Researcher: The target is a bacterial HicB-like antitoxin domain-containing protein.

Target sequence: MKFTVILAPEAEGGYSVVCPAIPGCVSQGDSLEEALDNIREAILLCLEVRGEDALPLPVETPEIIAREIQECLEDRAEDGLPLRIETREVELIALAGR

Starting minibinder: MSEKELLEKFKEVLEEVLKDEGFEVEEAEMRDDGTAVFKDEDGEKFAIRPIGPGKFILVSLFDVPREVIRELIRKLQKLLR

Here is the predicted structure of the unmutated complex.
Amino acid sequence: MKFTVILAPEAEGGYSVVCPAIPGCVSQGDSLEEALDNIREAILLCLEVRGEDALPLPVETPEIIAREIQECLEDRAEDGLPLRIETREVELIALAGR
Amino acid sequence: MSEKELLEKFKEVLEEVLKDEGFEVEEAEMRDDGTAVFKDEDGEKFAIRPIGPGKFILVSLFDVPREVIRELIRKLQKLLR
């Protein structure tokens, strides 16, 4: 299972990271690699808690990704931050069959 | 900071920021993985796991306005600094 995530540099260093397909799924890291590890954990937690409530799995579409990119850039412009973001794809290895 | 103190601090922040959204904490628990889970009377949930100074995992299981989430993130970063 793969998700696109958006990373943005924070004013004090490091990165914030969000997952467009999962609104409200957020983390941070001191480096790009740490932020990617942390958002992977956040996505796993989200899926676990949603599963406990029998909520549907999130669906990623190009439209959802594009909308989140636009909103992230708008937020950064409002805050006077550089309009620099990065996207990455993260893969979740659910309970590997072994 | 003790697990109970952490839950109370998270609860205070959540209720302060989400007052106008109608989220009032009915139940709070700490999971074995260090995740604080908060539920309101309607079953709406937030989960917060601290992962270092100024760093956390945040999960919202219901629709919350973008600007409210941004304020929540700022307050949690300050709390966990």

Every structure and outcome here is computed, with each mutation's effect inferred from a predicted complex rather than measured.

What does I57V, in the binder's fourth strand, do?

Modeller: Predicted binding is reduced. The binder's I57 rests against E41 and A42 on a target helix, whereas valine, one carbon shorter, reaches only A42. The binder's V59 gains a backbone hydrogen bond to target G24, but that apparently does not make up for the lost reach. The starting design remains the parent.

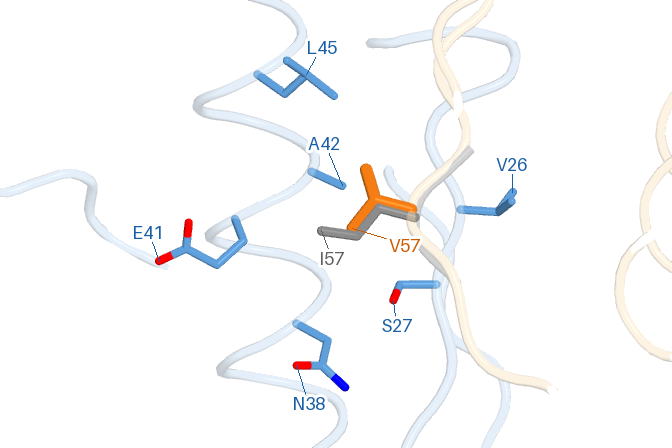
I57V near target E41 and A42, with the old side chain in gray, the new one in orange and target residues in blue. These views use one predicted model apiece and draw its polar contacts as dashes; a bond that most other predictions lack is treated as absent in the text.

Researcher: What about I69R, in the binder's second helix?

Modeller: Predicted binding is essentially unchanged. I69 has no consistent partner, and arginine forms a salt bridge with target E68. Elsewhere, binder L61 picks up target L55, while binder S60 loses its backbone hydrogen bond to G24. An exposed salt bridge competes with water, which may be why it adds so little. The mutation is not kept.

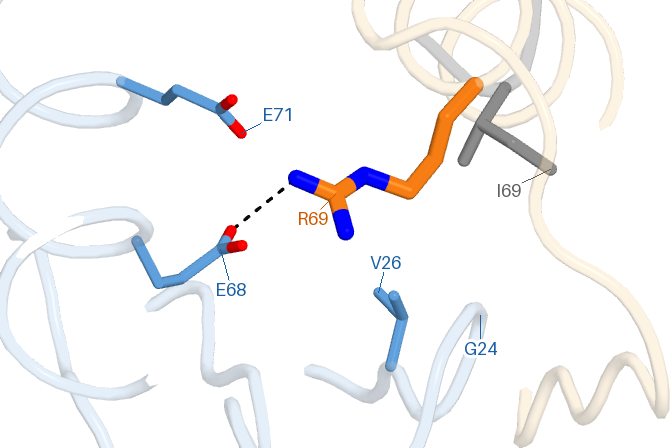
I69R with target G24, V26, E68 and E71.

Researcher: Suppose L58R, V59T and L61F go in together, along the fourth strand and the loop after it.

Modeller: Computed binding goes down sharply. R58 keeps the backbone pairing with target V26, but gives up leucine's side-chain contact there and hydrogen-bonds to the G24 backbone. T59 brings a hydroxyl to the nonpolar patch at target L45 and C46. F61 adds target C46 and L55 to its neighbours V49 and R50, and S60 loses its bond to G24. Putting polar groups in hydrophobic sites is a plausible cause, though no single mutation can be blamed.

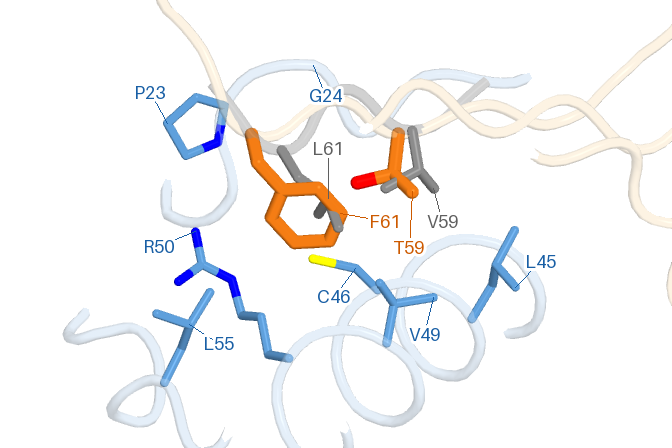
L61F and V59T with target L45, C46, V49, R50 and L55.

Researcher: And L58V by itself?

Modeller: That reduces predicted binding. The backbone still pairs with the target strand at V26, but the shorter side chain no longer lies against that residue, and binder L61 loses touch with target R50. The position seems to need side-chain packing as well as strand pairing.

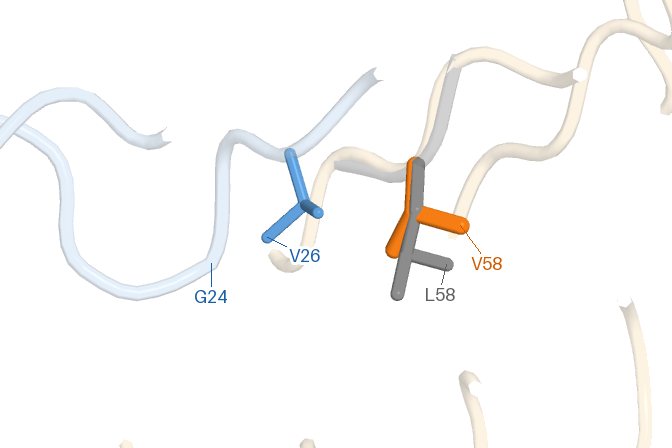
L58V beside target G24 and V26.

Researcher: How does the combination of I57L, E67K and Q77R fare?

Modeller: Predicted binding is improved, and this variant becomes the parent. L57 keeps target E41 and A42 and extends to N38 on the same helix. In the binder's second helix, R77 turns glutamine's hydrogen bond with target E10 into a salt bridge. Position 67 has no regular partner before or after, although lysine there could suit such an acidic target through overall charge. The credit belongs to the set.

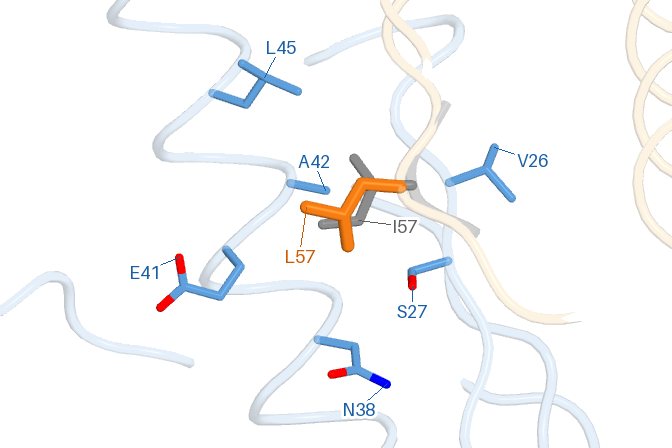
I57L with target N38, E41, A42 and L45.

Researcher: On that parent, what comes of I73Y in the second helix?

Modeller: It leaves predicted binding about where it was. Tyrosine covers target V26, as isoleucine does, and adds a hydrogen bond to E10, while binder I69 settles against G24. There is evidently room for a ring, but no net benefit, so the parent stays.

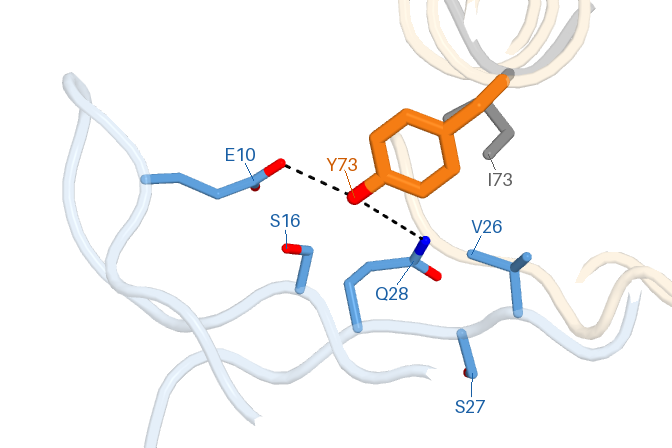
I73Y with target E10, V26 and Q28.

Researcher: What happens with F56W, in the fourth strand?

Modeller: Computed binding goes down a long way. Both residues make backbone hydrogen bonds to target S27 and Q28 and lean on Q28. Further off, binder L61 loses target R50 and binder R70 loses its salt bridge to E78, while binder K55 draws closer to E34. The local contacts do not explain so large a drop. Perhaps the bulkier ring disturbs how the binder sits.

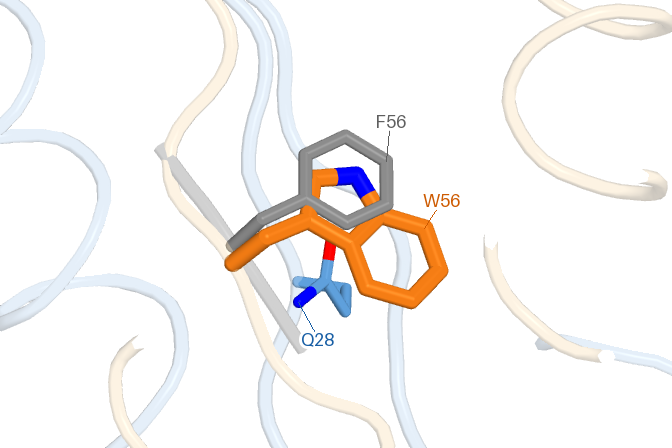
F56W next to target Q28.

Researcher: Take T35W, I51Q and S60E, in the second, third and fourth strands.

Modeller: Together they greatly reduce predicted binding. W35 meets target L45 just as threonine does, but Q51 only grazes N38 and E41, where isoleucine sits firmly against N38. E60 touches G24 without serine's backbone hydrogen bond. Binder R31 also loses its salt bridge to E48, F56 its bond to S27, and L61 its contact with R50. The whole sheet appears to fit less well, and the individual effects cannot be separated.

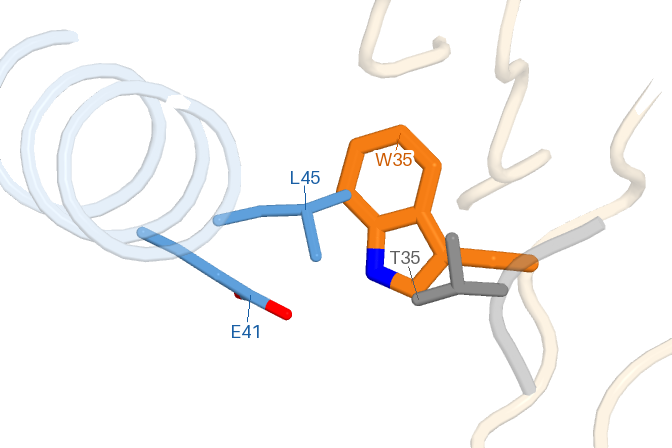
T35W with target E41 and L45.

Researcher: What does I73V give?

Modeller: Computed binding goes up, so V73 is carried forward in the new parent. Valine still touches target V26. Binder V59 now reaches A42 and I69 meets G24, while the S60 bond to G24 and the R70 salt bridge to E78 disappear. The smaller residue may let the helix settle differently, but tyrosine is tolerated here too, so simple crowding is an incomplete explanation.

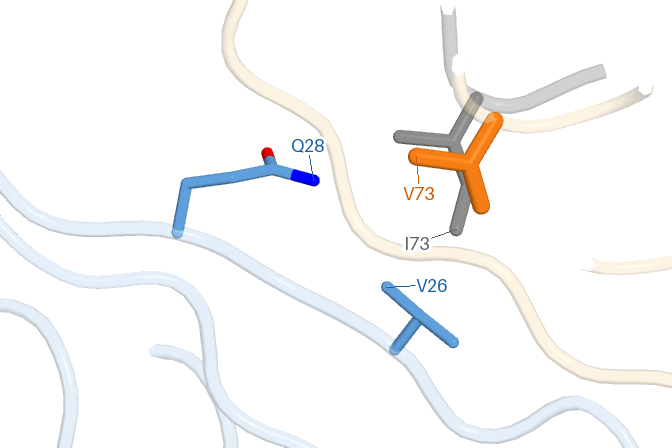
I73V with target V26 and Q28.

Researcher: Does L58I make a difference?

Modeller: Predicted binding is reduced. Isoleucine keeps both the backbone pairing and the side-chain contact with target V26, yet binder A47 comes away from target L45, and R77 from Q28. Isoleucine and valine both branch right beside the backbone, and both do worse here, which suggests that leucine's shape matters.

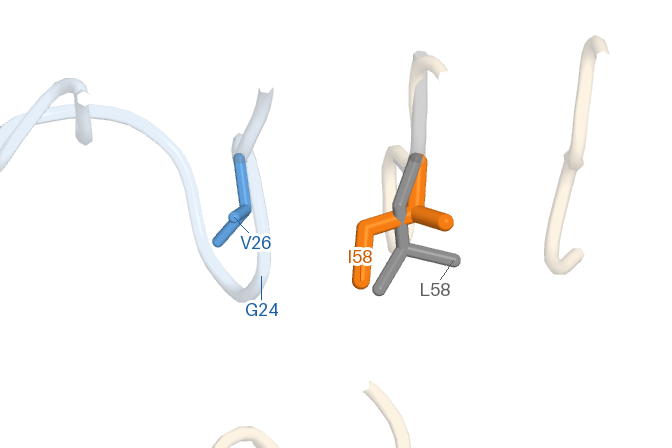
L58I beside target G24 and V26.

Researcher: And V59A, one position along?

Modeller: With alanine, computed binding goes down. V59 nestles among target A42, L45 and C46, and alanine keeps only L45 and C46. Binder K45 gains a contact with V49, but a lone methyl probably leaves this hydrophobic patch underfilled.

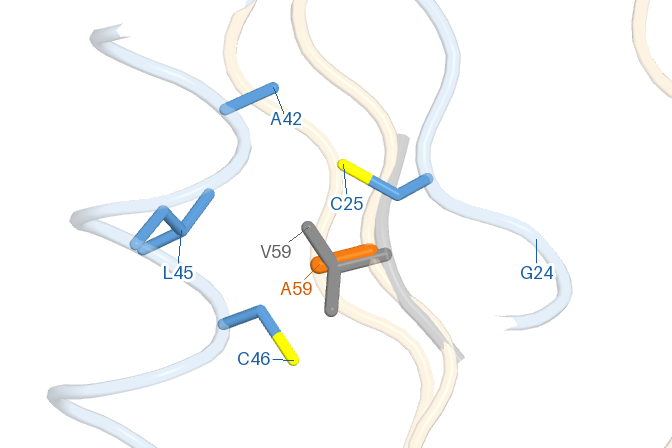
V59A with target A42, L45 and C46.

Researcher: What about S60N, at the end of that strand?

Modeller: It reduces predicted binding. In this parent, S60 makes a backbone hydrogen bond with target P23. Asparagine loses it and only brushes P23 and G24, and binder A47 parts from L45. The larger side chain may fit poorly against this target loop.

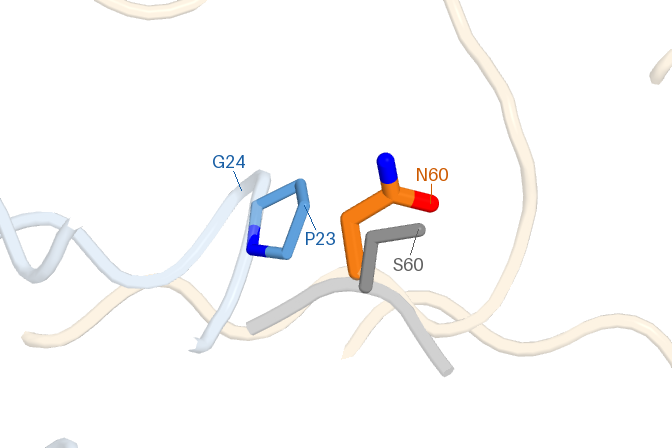
S60N near target P23 and G24.

Researcher: Consider G43D in the third strand, with L61V and D63N in the loop after the fourth.

Modeller: Predicted binding is unchanged overall. D43 puts a negative charge near target D53, which glycine scarcely touches. V61 retains target V49 and R50 and adds L55, while N63 loses aspartate's faint contact with P23. Binder K55 shifts from Q28 toward D30, and S60 bonds to G24. These effects may be small or may cancel, and none of the mutations is kept.

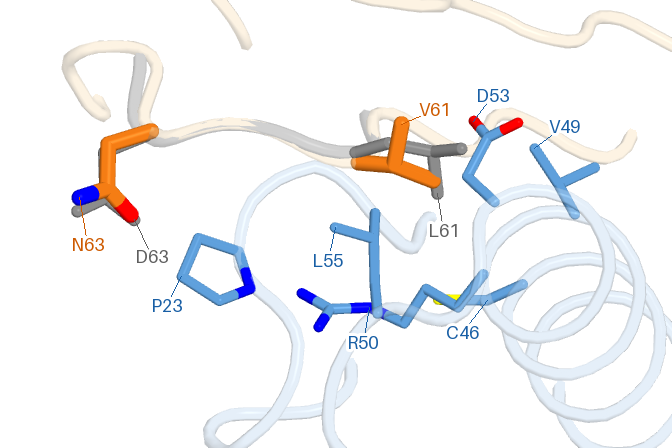
L61V and D63N with target P23, V49, R50 and L55.

Researcher: How does S60D turn out?

Modeller: Computed binding goes down. Aspartate lies against target G24, and the backbone hydrogen bond moves there from P23. Binder K45 and R70 gain salt bridges to E52 and E78, and L57 reaches L45, but binder A47, K55 and V59 lose L45, Q28 and A42 respectively. Those trades give no clear explanation. Since asparagine also does worse, serine's small size may matter more than charge.

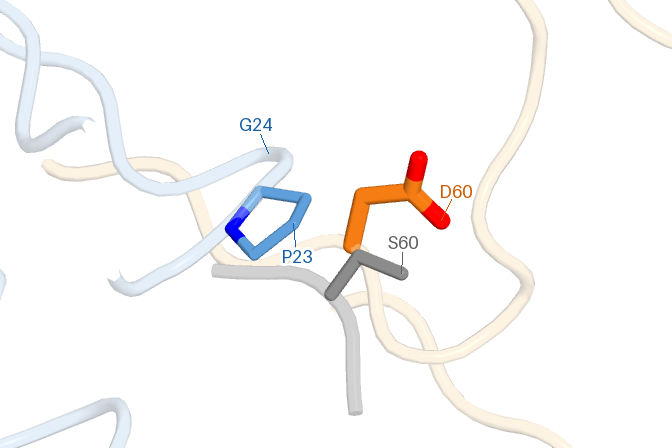
S60D near target P23 and G24.

Researcher: What is the effect of E44N, in the third strand?

Modeller: There is no appreciable change in predicted binding. Neither residue has a lasting target contact. Binder S60 engages G24, while the same A47, K55 and V59 contacts drop away, so losing them need not be costly. The parent stands.

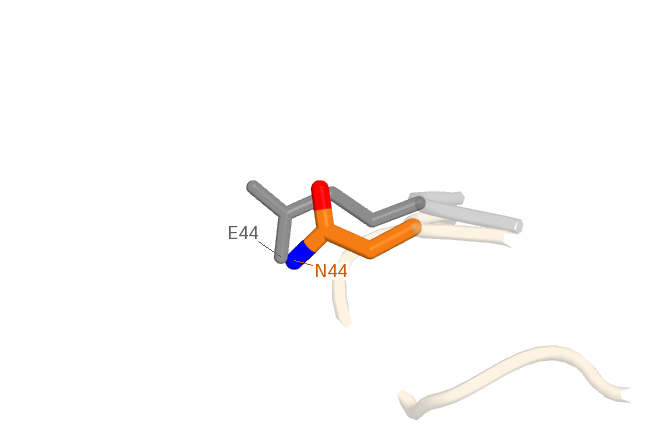
E44N, with no target residue close enough to be drawn.

Researcher: Now R49E in the third strand, L61G in the loop and R70N in the second helix?

Modeller: Predicted binding is reduced by a wide margin. R49 only skims target E41 and L45 in this parent, and glutamate keeps just a light touch on L45. Glycine removes the side chain that covers target V49 and R50. N70 offers a hydrogen bond to D75 in place of arginine's salt bridges to D75 and D79, and binder R66 lets go of E71. Lost packing and lost positive charge could both contribute.

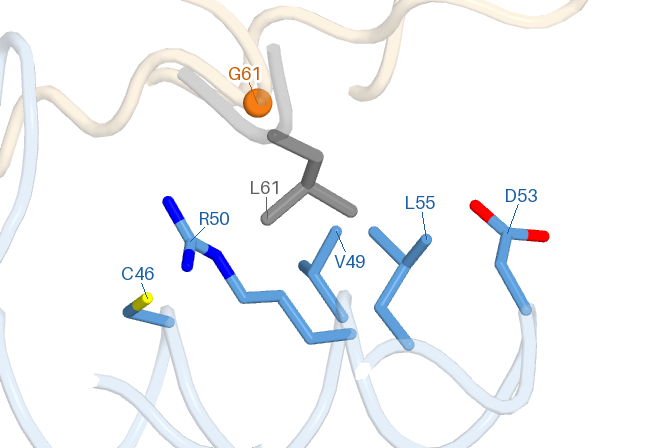
L61G with target V49, R50 and L55.

Researcher: And F62T, in the same loop?

Modeller: Predicted binding holds steady. F62 makes only glancing contact with target P23, and threonine has no steady partner. The surrounding shifts resemble those with E44N, plus binder K55 leaning on D30. The ring seems to contribute little to the interface, and the parent is retained.

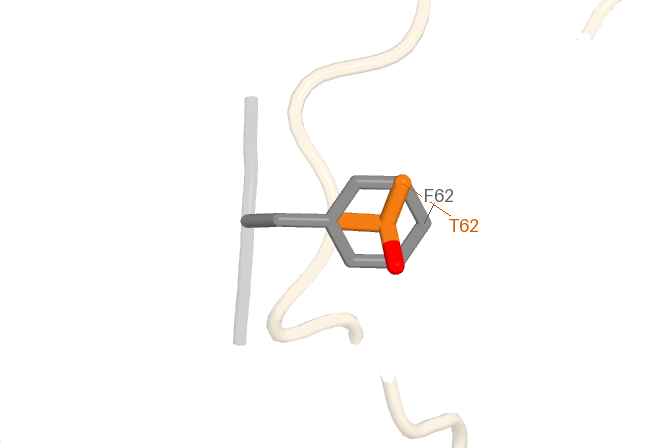
F62T, with no target residue near enough to be shown.

Researcher: What do R31K in the first strand, L57I and D63W do together?

Modeller: Computed binding goes down. K31 preserves the salt bridges to target E48 and E52, and W63 is as marginal at P23 as aspartate. Returning to I57 gives up N38, while binder R66 loses its salt bridge to E71 and V73 leaves V26. That fits a preference for leucine at 57, without isolating it.

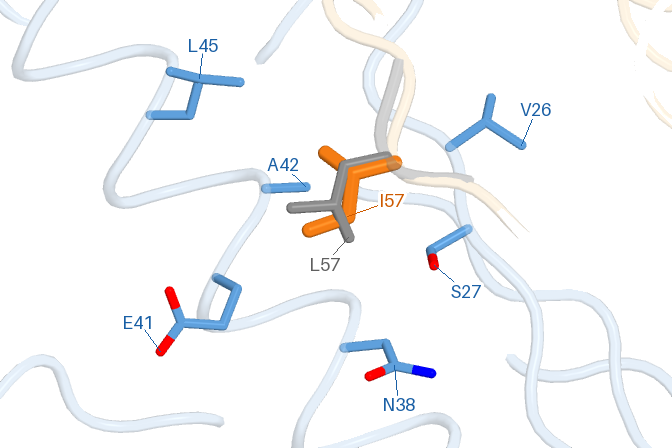
L57I with target N38, E41 and A42.

Researcher: Which design comes out best overall?

Modeller: The one carrying I57L, E67K, I73V and Q77R. Its predicted binding is improved over the start, and its interface is modelled with confidence.

Final sequence: MSEKELLEKFKEVLEEVLKDEGFEVEEAEMRDDGTAVFKDEDGEKFAIRPIGPGKFLLVSLFDVPRKVIRELVRKLRKLLR

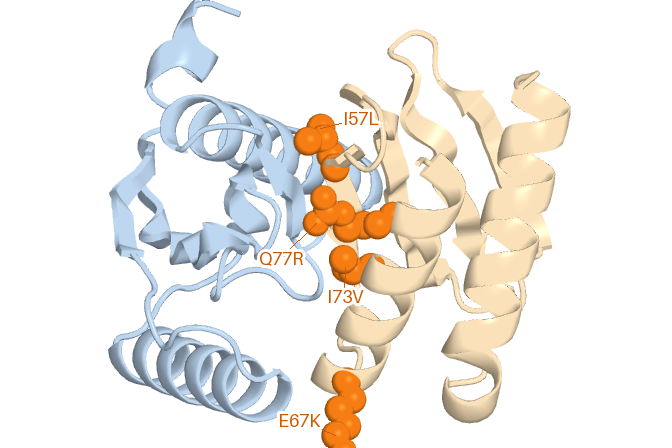
The whole final complex, with the target in pale blue, the binder in pale orange and side chains that differ from the start as orange spheres.

Researcher: So what does this target want from a binder?

Modeller: The predictions favor a binder strand, residues 56 to 60, that pairs with the target backbone between P23 and Q28 and carries closely fitted side chains. That means phenylalanine at 56 against Q28, leucine at 58 against V26, valine at 59 among A42, L45 and C46, and a small serine at 60. Position 57 seems to need enough reach for E41, with leucine also finding N38. Nearby, they favor valine at 73 over V26 and probably a hydrophobic residue at 61 over V49 and R50.

Around that core, the best design meets the target's acids with positive residues: R31 at E48 and E52, K45 at D53, K55 at D30 and E34, R66 and R70 along the stretch from E68 to D79, and R77 at E10. Their individual worth is not established, and an extra salt bridge from 69 brings no predicted gain.

The predictions argue against shortening 57, 58 or 59, against isoleucine at 58, tryptophan at 56 and larger polar residues at 60. Combinations that make the core polar, or that strip both hydrophobic and basic side chains, also fare badly. Binder positions 44 and 62 appear more forgiving.